# Reading a minibinder interface on a Polymerase/histidinol phosphatase N-terminal domain-containing protein

The target is the Polymerase/histidinol phosphatase N-terminal domain-containing protein from a Chloroflexota bacterium, and the binder is a 70-residue minibinder.

Target sequence: MNLDMHIHTTFGSGDSSLTPKQLITESKKNNIQGFLLSEHSGGWDNHSINSMFSKTDLFAIPGIEVNTTMGHIIVIGLSSHIDGISNIRTLRKILTQKGGLMISAHPCRRLFDNPINNSNLLWPDGHNKELTPEIAAEHPLFSIVDEIETQNGSNSTKENEFASKIAELIGVVGIGGSDAHSTEGIGSCYTKFGKSITSSEELIEAIKSKSFTAISK

Starting binder sequence: NLREELIEYLRKERESAMETAKRFQELRDNNPDDFDDPNVFRAQSKVISSFYKKADKYDRAIEKLEELLQ

The two are predicted to dock like this:
């Protein structure tokens, strides 16, 4: 099953032009069978998901992408904001209690850009020769999250390769998502699972079992 | 000074929350086929309401900071 774990729609992401119905159409065209609805504001619940997706043969999982003190975090097991979750330690505490998962989103985005123009959220001074994957893997974030995104459809190949090296060093598999904000990029990156994923609980179990692979087309 | 900087920051955050709420209302109004189902409409209405509530929290924080001068 090919699942896009990083997607933004007009439902819950103000910077998106991708409607939920466009997401359905483009996912079918690109052999994507499901997605984690990682809206910036969350907001999908079981009733709204069932109304939008139940007749489509696609499986949608509610989630949220949270801006935190240590970058963006894709969350499974929480699909709406709760006060204080911009503090990553507070978010970790809540998800540990709920049995949810935290995934570092695009940790290496803009790492190789000029930091004056755009900076990476984890290493604001940008890449230099001293920032090896081994040094980067020491970042406190990687002792807090359950996984990291290693194939992001909006990242460069170099950014994704660096994230993959970090994943190897910290002993995680790495997830894939398109990070699409329009119909462009749907199907560019996803996570391949060996079985069907139809609920948050099944997704959490599949990630814990490490039985998946991040794919970039 | 620090207080003026904090109030200006809170005003900018308040404006951002209001703009986001209005953005979602526009996206819904421009895409009726996606949002006319009662469950979808209701769930997105909660998202919109959350941004209005956030703006109100910033307004109250600004009021409280201004009162500390009295």
């Amino acid at each position: 099953m090919n699942l896009d774990m990083h997607i933004h729609t007009t439902f819950g992401s103000g910077d998106s032009s991708l409607t939920p119905k466009q997401l359905i159409t483009e996912s079918k065209k690109n052999n994507i069978q499901g997605f984690l609805l990682s809206e910036h504001s969350g907001g999908w619940d079981n009733h709204s998901i069932n109304s939008m997706f139940s007749k489509t043969d696609l499986f949608a999982i509610p989630g949220i992408e949270v801006n935190t003190t240590m970058g963006h975090i894709i969350v499974i097991g929480l699909s709406s904001h709760i006060d204080g979750i911009s503090n990553i330690r507070t978010l970790r505490k809540i998800l540990t209690q709920k049995g949810g998962l935290m995934i570092s989103a695009h940790p290496c985005r803009r790492l190789f850009d000029n930091p004056i123009n755009n900076s990476n959220l984890l290493w604001p001074d940008g890449h230099n020769k001293e920032l090896t994957p081994e040094i980067a893997a020491e970042h406190p974030l990687f002792s807090i999250v359950d996984e990291i995104e290693t194939q992001n459809g909006s990242n460069s190949t170099k950014e994704n390769e660096f994230a993959s090296k970090i994943a190897e060093l910290i002993g995680v598999v790495g997830i894939g998502g398109s990070d699409a904000h329009s119909t462009e990029g749907i199907g560019s990156c996803y996570t391949k699972f060996g079985k069907s994923i139809t609920s948050s609980e099944e997704l959490i179990e599949a990630i814990k079992s490490k039985s998946f692979t991040a794919i970039s087309k | 000074n620090l207080r003026e900087e904090l109030i200006e920051y809170l005003r900018k955050e308040r404006e951002s929350a209001m703009e986001t709420a209005k953005r979602f209302q526009e996206l819904r109004d421009n895409n009726p086929d996606d949002f006319d189902d009662p469950n979808v409409f209701r769930a997105q209405s909660k998202v919109i309401s959350s941004f209005y509530k956030k703006a109100d929290k910033y307004d109250r924080a600004i009021e409280k900071l201004e009162e500390l001068l009295q």

All structures and outcomes here are computed, by comparing how well a model predicts each interface, and none has been measured.

## Helix 1 against the target's Phe11–Gly14 loop

What happens when F24Y / F51N is made on the starting design, the first incumbent?

Result: the variant is predicted to weaken binding by a wide margin, so the incumbent stays. In the incumbent, Phe24 on helix 1 lies against target residues Phe11, Gly12, Ser13 and Gly14, while Phe51 on helix 3 rests on target Ser41. The variant has no dependable predicted pose, so its new contacts can't be read. Both changes bring polar groups to places held by greasy rings, which may be part of the reason, but the pair doesn't show which change matters more.

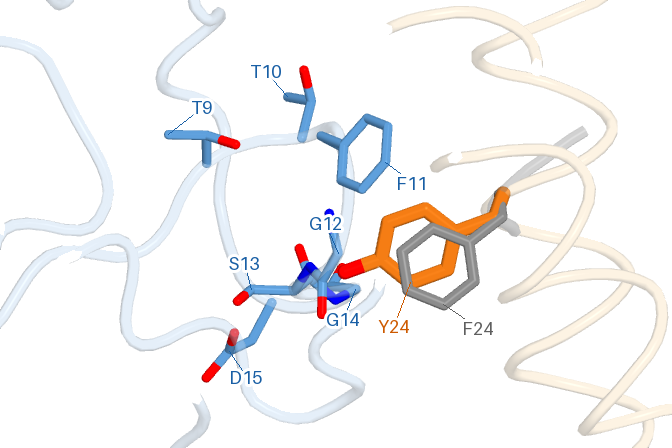
Close-up of F24Y, laid onto the earlier design's pose, with the old side chain in gray, the new one in orange and target residues including Phe11, Gly12, Ser13 and Gly14 in blue. Each close-up shows one of several predicted models, with close polar atoms joined by dashes; the text goes by what most predictions agree on, which may be fewer bonds.

Does the same helix 1 position accept a smaller greasy side chain, in F24L / D33E?

Result: predicted affinity is about the same as the incumbent's, and the incumbent is kept. Leu24 touches only Gly12 of the four target residues that Phe24 covers. Elsewhere, the binder's Val47 picks up contact with target Gly43. On helix 2, residue 33 hydrogen-bonds to target Lys21 through its own backbone, and this bond survives the change from Asp to Glu. That makes sense, since a backbone bond doesn't directly depend on the side chain.

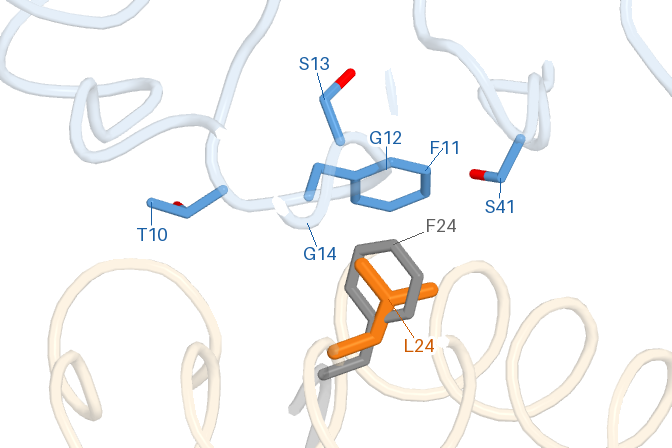
Close-up of F24L, with target residues including Phe11, Gly12, Ser13 and Gly14 drawn.

## Helix 3 against Phe11, Ser48 and Met52

How does the incumbent respond to V40K / F51L, two changes on helix 3?

Result: computed binding goes down sharply, and the incumbent remains in place. Val40 sits against target Phe11, Ser48 and Met52, and Phe51 against target Ser41. In the variant the binder settles into a different pose, where neither Lys40 nor Leu51 holds a steady contact with the target. A charged lysine is a poor match for the greasy surfaces of Phe11 and Met52, which probably contributes, though F51L changes at the same time.

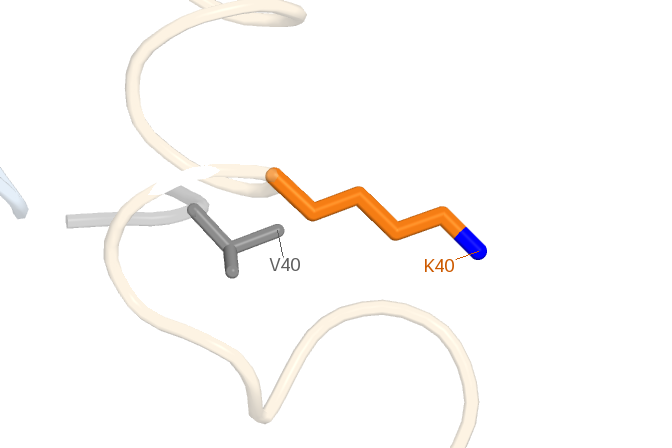
Close-up of V40K, with the old binder laid onto the new pose and no target residue near enough to be drawn.

## Helices 1 and 2 around Thr10 and Phe11

What does L27Y / F35L do, with one change on helix 1 and one on helix 2?

Result: this is a far poorer predicted binder than the incumbent, which carries on unchanged. Leu27 contacts target Thr10, and Phe35 contacts target Phe11. The model offers no trustworthy pose for the variant, so the fate of those contacts is unknown. Tyrosine is bulkier and more polar than leucine, while leucine is smaller than phenylalanine and lacks its ring. Either mismatch could disturb the fit, and the pair doesn't separate them.

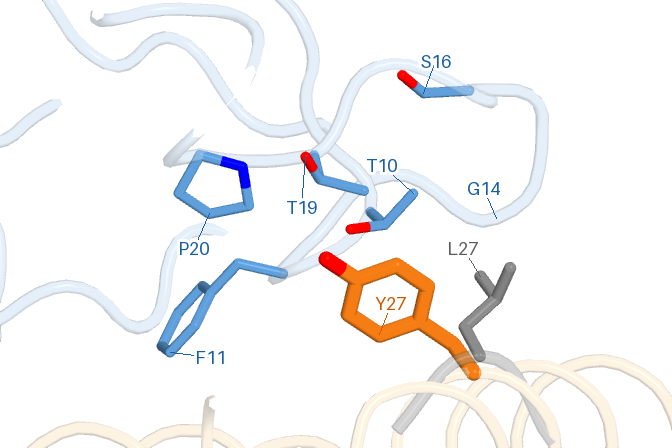
Close-up of L27Y, laid onto the earlier design's pose, with target residues including Thr10, Phe11, Thr19 and Pro20 drawn.

And if F35L is paired instead with a change at the Gly14 end of helix 1, as R23M / F35L?

Result: predicted affinity is much lower than the incumbent's, so neither change is carried forward. The side chain of Arg23 hydrogen-bonds to the backbone of target Gly14 and also lies against that residue. Methionine is uncharged and can't replace that hydrogen bond, a likely cost. Still, the new pose is unreliable, and F35L may share the blame.

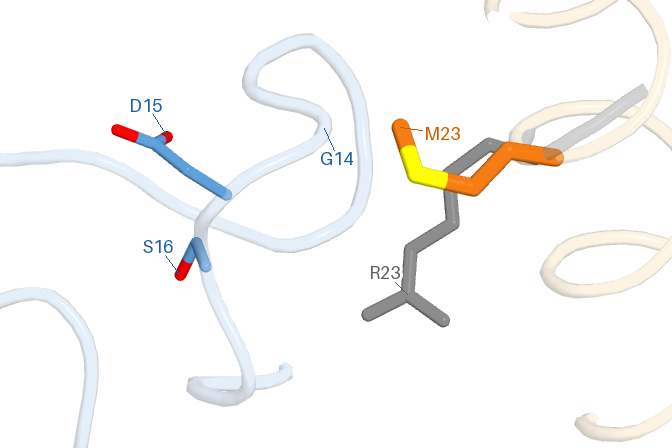
Close-up of R23M, laid onto the earlier design's pose, with target residues Gly14, Asp15 and Ser16 drawn.

## Val40 and its neighbors

Can the region around Val40 absorb D37E / V40G, in the loop before helix 3 and on the helix itself?

Result: the variant is predicted to weaken binding greatly, and the incumbent holds. Asp37 hydrogen-bonds to target Ser51, and Val40 fills space beside Phe11, Ser48 and Met52. No confident arrangement emerges for the variant. Glycine has no side chain with which to cover those target residues, which is a plausible reason, but the longer acid at 37 could matter too.

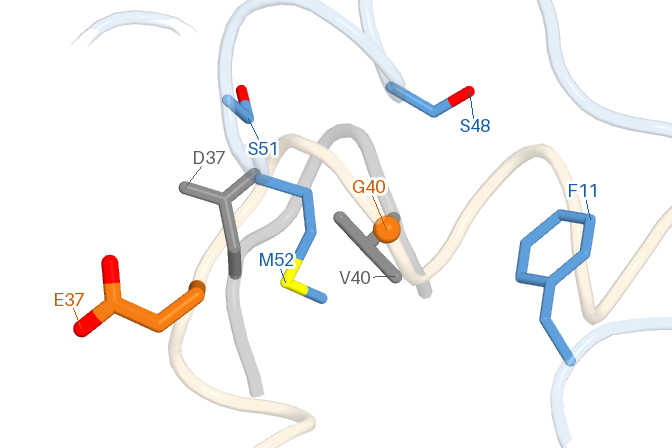
Close-up of V40G and D37E, laid onto the earlier design's pose, with target residues Phe11, Ser48, Ser51 and Met52 drawn.

What if position 40 stays greasy but gets larger, in V40I / A43R?

Result: computed binding again falls a long way below the incumbent's, which is retained. The binder shifts, leaving Ile40 only grazing target Ser17, and Arg43 without a steady partner where Ala43 had rested on target Phe11. Arg23 no longer lies against Gly14, Asp33 loses its backbone bond to Lys21, and Asp34 loses its contact with Pro20. Both new side chains are larger than the old ones, so crowding is a reasonable guess, with no way to assign it to one position.

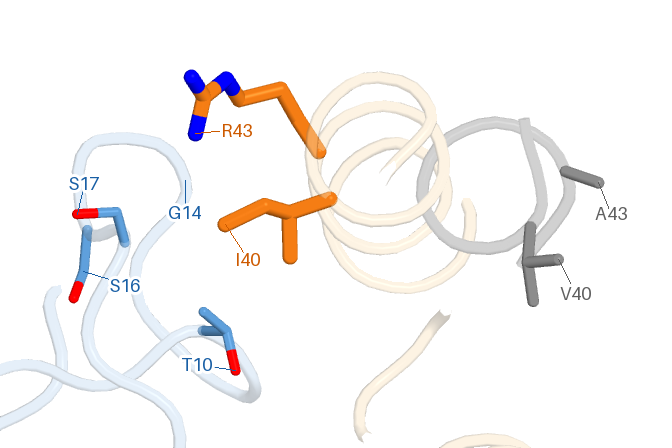
Close-up of V40I and A43R, with the old binder laid onto the new pose and target residues Thr10, Gly14, Ser16 and Ser17 drawn.

## Position 27 and the binder's flanks

Does L27F / V47Q, one change on helix 1 and one on helix 3, alter the balance?

Result: the incumbent is the much better predicted binder and stays. This is surprising from the contacts alone. Phe27 keeps Thr10 and adds Thr19, while Gln47 hydrogen-bonds to the backbone of target Ser41 and Gly42, where Val47 made only slight contacts. Asp36 also gains a salt bridge with target Lys21. Against that, Arg23 loses its hydrogen bond to Gly14, and Asp34 loses both its bond to the Lys21 backbone and its contact with Pro20. Those losses may outweigh the gains, but the contacts don't settle it.

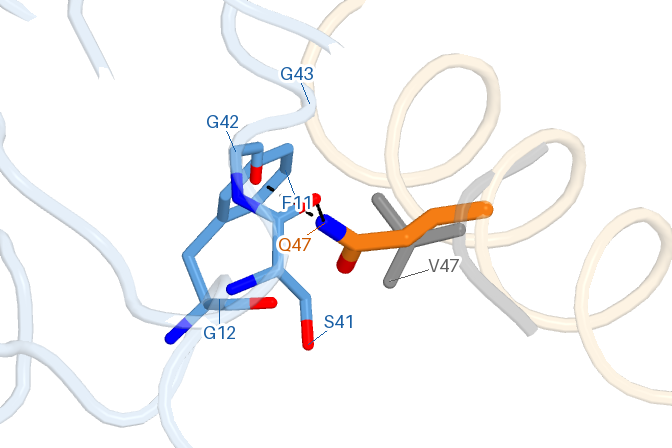
Close-up of V47Q, with target residues including Phe11, Ser41, Gly42 and Gly43 drawn.

How does L27M / D34N compare, with a flexible greasy side chain on helix 1 and an uncharged one on helix 2?

Result: the variant is predicted to strengthen binding, and both changes enter the incumbent. Met27 still contacts Thr10. Asn34 keeps everything Asp34 had: contact with target Thr19, Pro20 and Lys21, and a side-chain hydrogen bond to the Lys21 backbone. The contacts therefore don't explain the gain, and the pair can't say which change brings it.

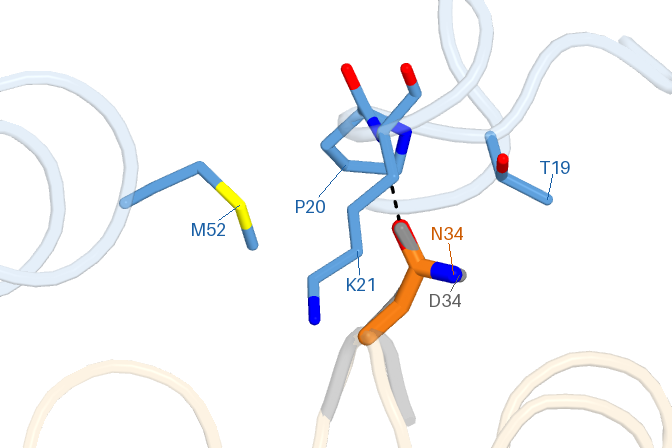
Close-up of D34N, with target residues Thr19, Pro20, Lys21 and Met52 drawn.

## Residue 24 with partners on helices 2 and 3

With Met27 and Asn34 in place, what does F24A / N39E do?

Result: predicted affinity drops far below the incumbent's, so the incumbent is unchanged. Phe24 now reaches target Thr10 as well as Phe11 through Gly14, and Asn39 on helix 3 contacts target His47 and hydrogen-bonds to target Ser51. The variant's pose is too uncertain to compare. Alanine is much smaller than phenylalanine and probably leaves part of this surface uncovered, though the new negative charge at 39 may also play a part.

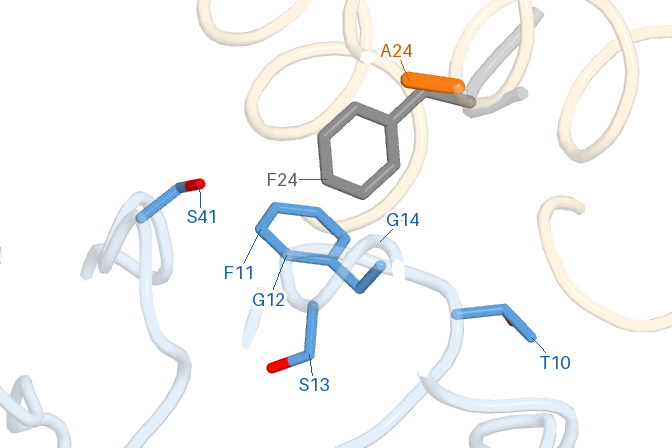
Close-up of F24A, laid onto the earlier design's pose, with target residues including Thr10, Phe11, Gly12 and Gly14 drawn.

What about a polar side chain at the same place, in F24N / D33E?

Result: this is a much poorer predicted binder, and the incumbent continues. Again there is no pose to rely on. D33E also appears beside F24L, where predicted binding barely moves, so asparagine at 24 is the likelier cause here. Its polar side chain is a poor substitute for phenylalanine next to target Phe11.

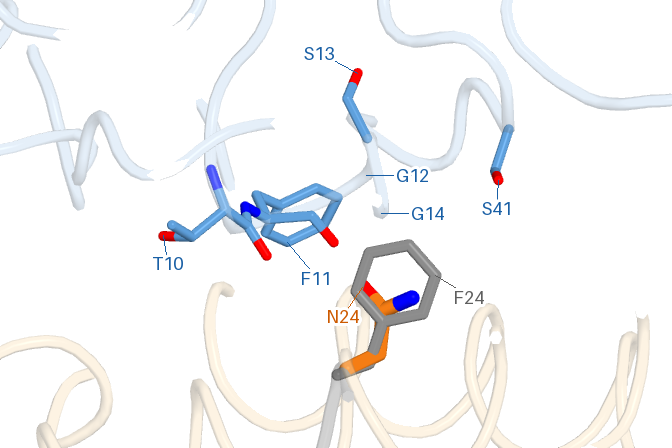
Close-up of F24N, laid onto the earlier design's pose, with target residues including Thr10, Phe11, Gly12 and Gly14 drawn.

## The end of helix 1 and the Ser41 edge

Does N30K / F51L, near the end of helix 1 and on helix 3, shift the prediction?

Result: computed binding goes up, and the variant becomes the incumbent with both changes. Residue 30 has no steady target contact before or after. Leu51 only brushes target Ser41, which Phe51 had covered more fully, but Phe24 now reaches Ser41 too. The smaller leucine may make room for that, though the credit can't be divided between the two changes.

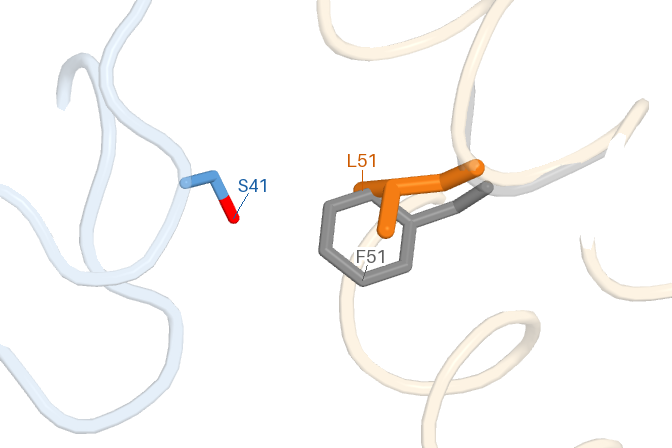
Close-up of F51L, with target residue Ser41 drawn.

Can the new incumbent take F24L / N31H, the second change being in the loop after helix 1?

Result: predicted binding hardly changes, so the incumbent is kept. Leu24 holds only Gly12 and Ser13, fewer target residues than Phe24, while His31 contacts target Thr19 just as Asn31 does. Met27 gains contact with target Ser17, and Val47 with Gly43. These additions may offset what the smaller leucine gives up.

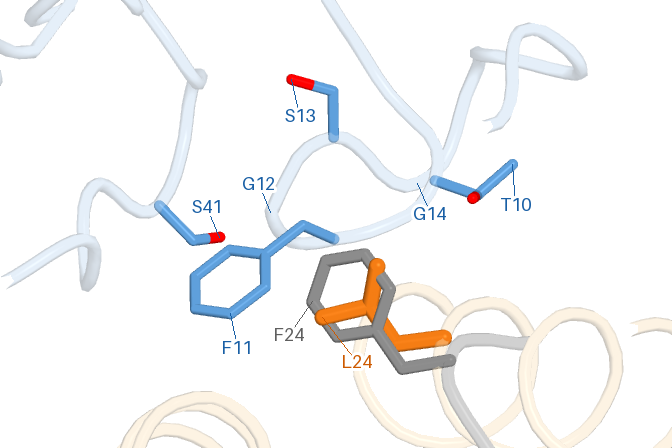
Close-up of F24L, with target residues including Phe11, Gly12, Ser13 and Ser41 drawn.

## Arg23, Gln44 and the backbone of the target loops

What follows from S16Y / R23H, both on helix 1?

Result: the variant and the incumbent are about equal in predicted affinity, and the incumbent stays. The binder's residue 16 has no steady target contact with either side chain. Arg23 hydrogen-bonds to the backbone of target Gly14 and Ser16, and His23 does the same while still resting on Gly14. Histidine is also polar and able to hydrogen-bond, which fits the small effect.

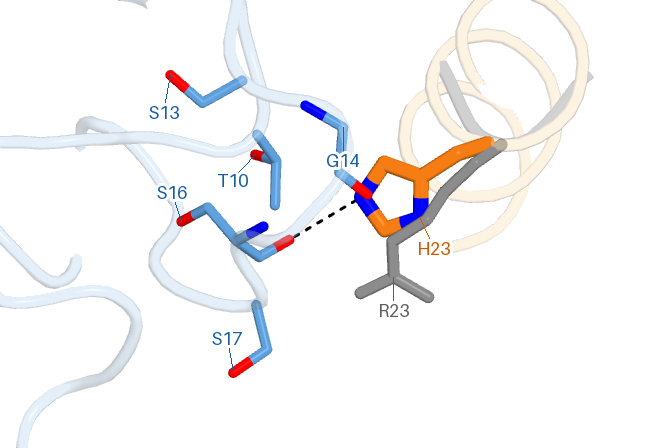
Close-up of R23H, with target residues including Ser13, Gly14, Ser16 and Ser17 drawn.

Is the picture the same when that histidine comes with a change on helix 3, as R23H / Q44A?

Result: the variant is predicted to bind far more weakly, leaving the incumbent as it was. The binder takes up a different pose, in which neither His23 nor Ala44 has a steady target contact. Gln44's side chain normally hydrogen-bonds to the backbone of target Thr10 and Phe11, which alanine can't do. Since R23H is tolerated alongside S16Y, Q44A is the likelier source of the loss.

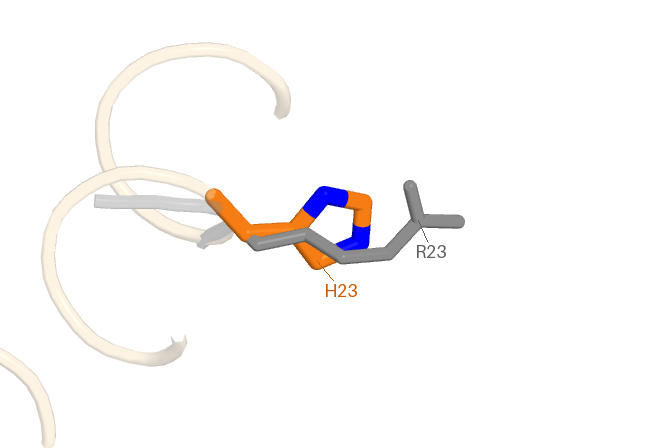
Close-up of R23H, with the old binder laid onto the new pose and no target residue near enough to be drawn.

## Phe35 on helix 2

How does M18F / F35Y fare, with changes on helices 1 and 2?

Result: there is no real difference in computed binding, and the incumbent is retained. Residue 18 has no steady target contact in either form. Tyr35 touches Thr10 and Phe11 only lightly, where Phe35 made fuller contact, and Asn34 no longer rests on Thr19 or Pro20. Asp37 gains contact with Ser51. Tyrosine keeps the aromatic ring, which may help explain why the change is tolerated.

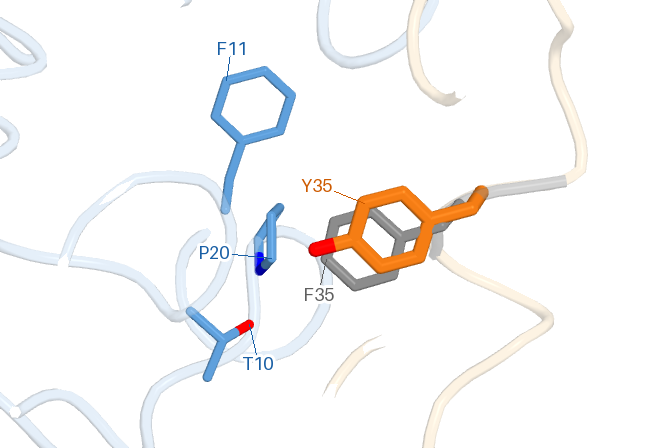
Close-up of F35Y, with target residues Thr10, Phe11 and Pro20 drawn.

## Polar contacts at both ends of the interface

What does R23S / N39Q do to the side chains facing Gly14 and Ser51?

Result: the incumbent is by far the stronger predicted binder and remains. Gln39 keeps both the contact with His47 and the hydrogen bond to Ser51. Ser23, in contrast, only skims Gly14 and loses the bonds to the backbone of Gly14 and Ser16. Serine is probably too short to replace arginine here, so R23S is the likelier cause, although N39Q isn't tested apart from it.

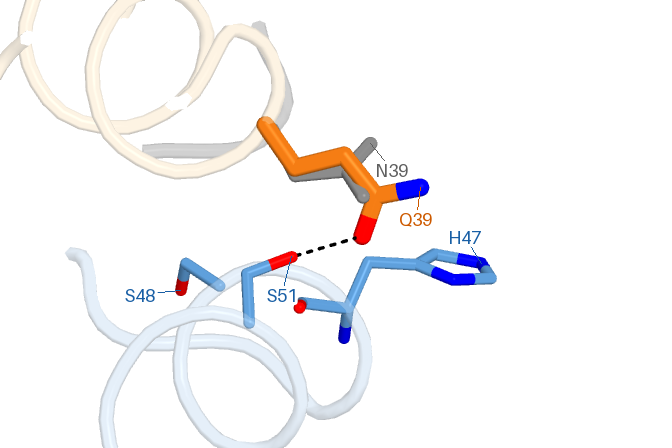
Close-up of N39Q, with target residues His47, Ser48 and Ser51 drawn.

And T20I / N34G, on helices 1 and 2?

Result: predicted affinity is much lower than the incumbent's, and the incumbent stands. Thr20 makes only slight contact with target Gly14 and Ser41, whereas Asn34 touches Thr19, Pro20 and Lys21 and hydrogen-bonds to the Lys21 backbone. The model can't place the variant with confidence. Glycine has no side chain to make that bond, a likely loss, but T20I could also contribute.

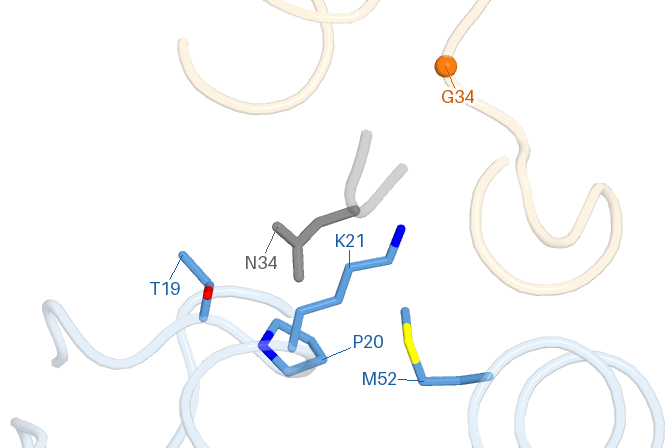
Close-up of N34G, laid onto the earlier design's pose, with target residues Thr19, Pro20, Lys21 and Met52 drawn.

## The overall best design

The best design is the incumbent carrying L27M, D34N, N30K and F51L. It is predicted to bind far more strongly than the starting design, and its modelled interface is confident.

Final binder sequence: NLREELIEYLRKERESAMETAKRFQEMRDKNPDNFDDPNVFRAQSKVISSLYKKADKYDRAIEKLEELLQ

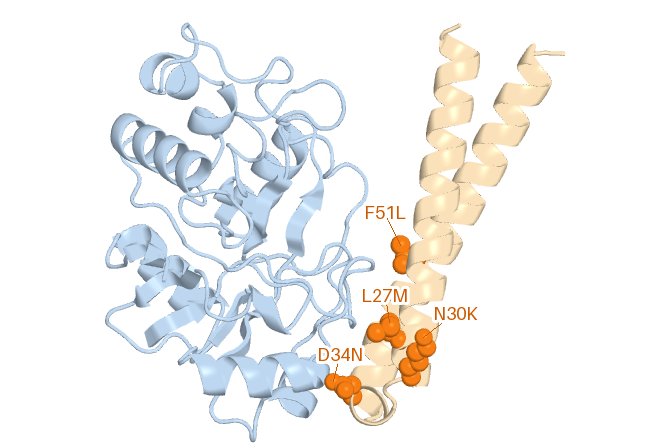
The whole final complex, with the target in pale blue, the binder in pale orange and the side chains that differ from the start as orange spheres.

## What this target wants from a binder

The predictions favor a greasy center around target Thr10, Phe11 and Met52, framed by side chains that hydrogen-bond to the target's loops.

At the center, position 24 suits Phe, with Leu about as good in two pairings; Tyr, Ala and Asn all appear in much weaker variants. Position 27 suits Met or Leu, while Phe and Tyr appear only in weaker pairs. Position 35 accepts Phe or Tyr, and Leu there remains doubtful. Val is the safest choice at 40, since Lys, Gly and Ile all come with large predicted losses, though never alone. Small Ala at 43 fits against Phe11, and the one larger replacement, Arg, is tested only beside V40I.

Around that center, position 23 needs a side chain that can reach and hydrogen-bond to the backbone of Gly14 and Ser16. Arg and His can both do this, while Met and Ser look unfavorable. Gln44 does a similar job at Thr10 and Phe11, and losing it is probably costly. Asn34 serves the Lys21 backbone, and Gly is a poor prospect there. Position 33 bonds through its own backbone, so its side chain seems freer to vary.

Asp37 and Asn39 both hydrogen-bond to Ser51 and are sensible to keep, although their replacements are never tested in isolation. Lys57 forms a salt bridge with Asp83 and is never varied, so its importance is open. At the Ser41 edge, Leu51 belongs to the best design, but its share of the gain is unknown.

Overall, the predictions advise against putting charge or polarity into the greasy center, emptying it with very small side chains, or trimming the side chains that hold the loop backbones.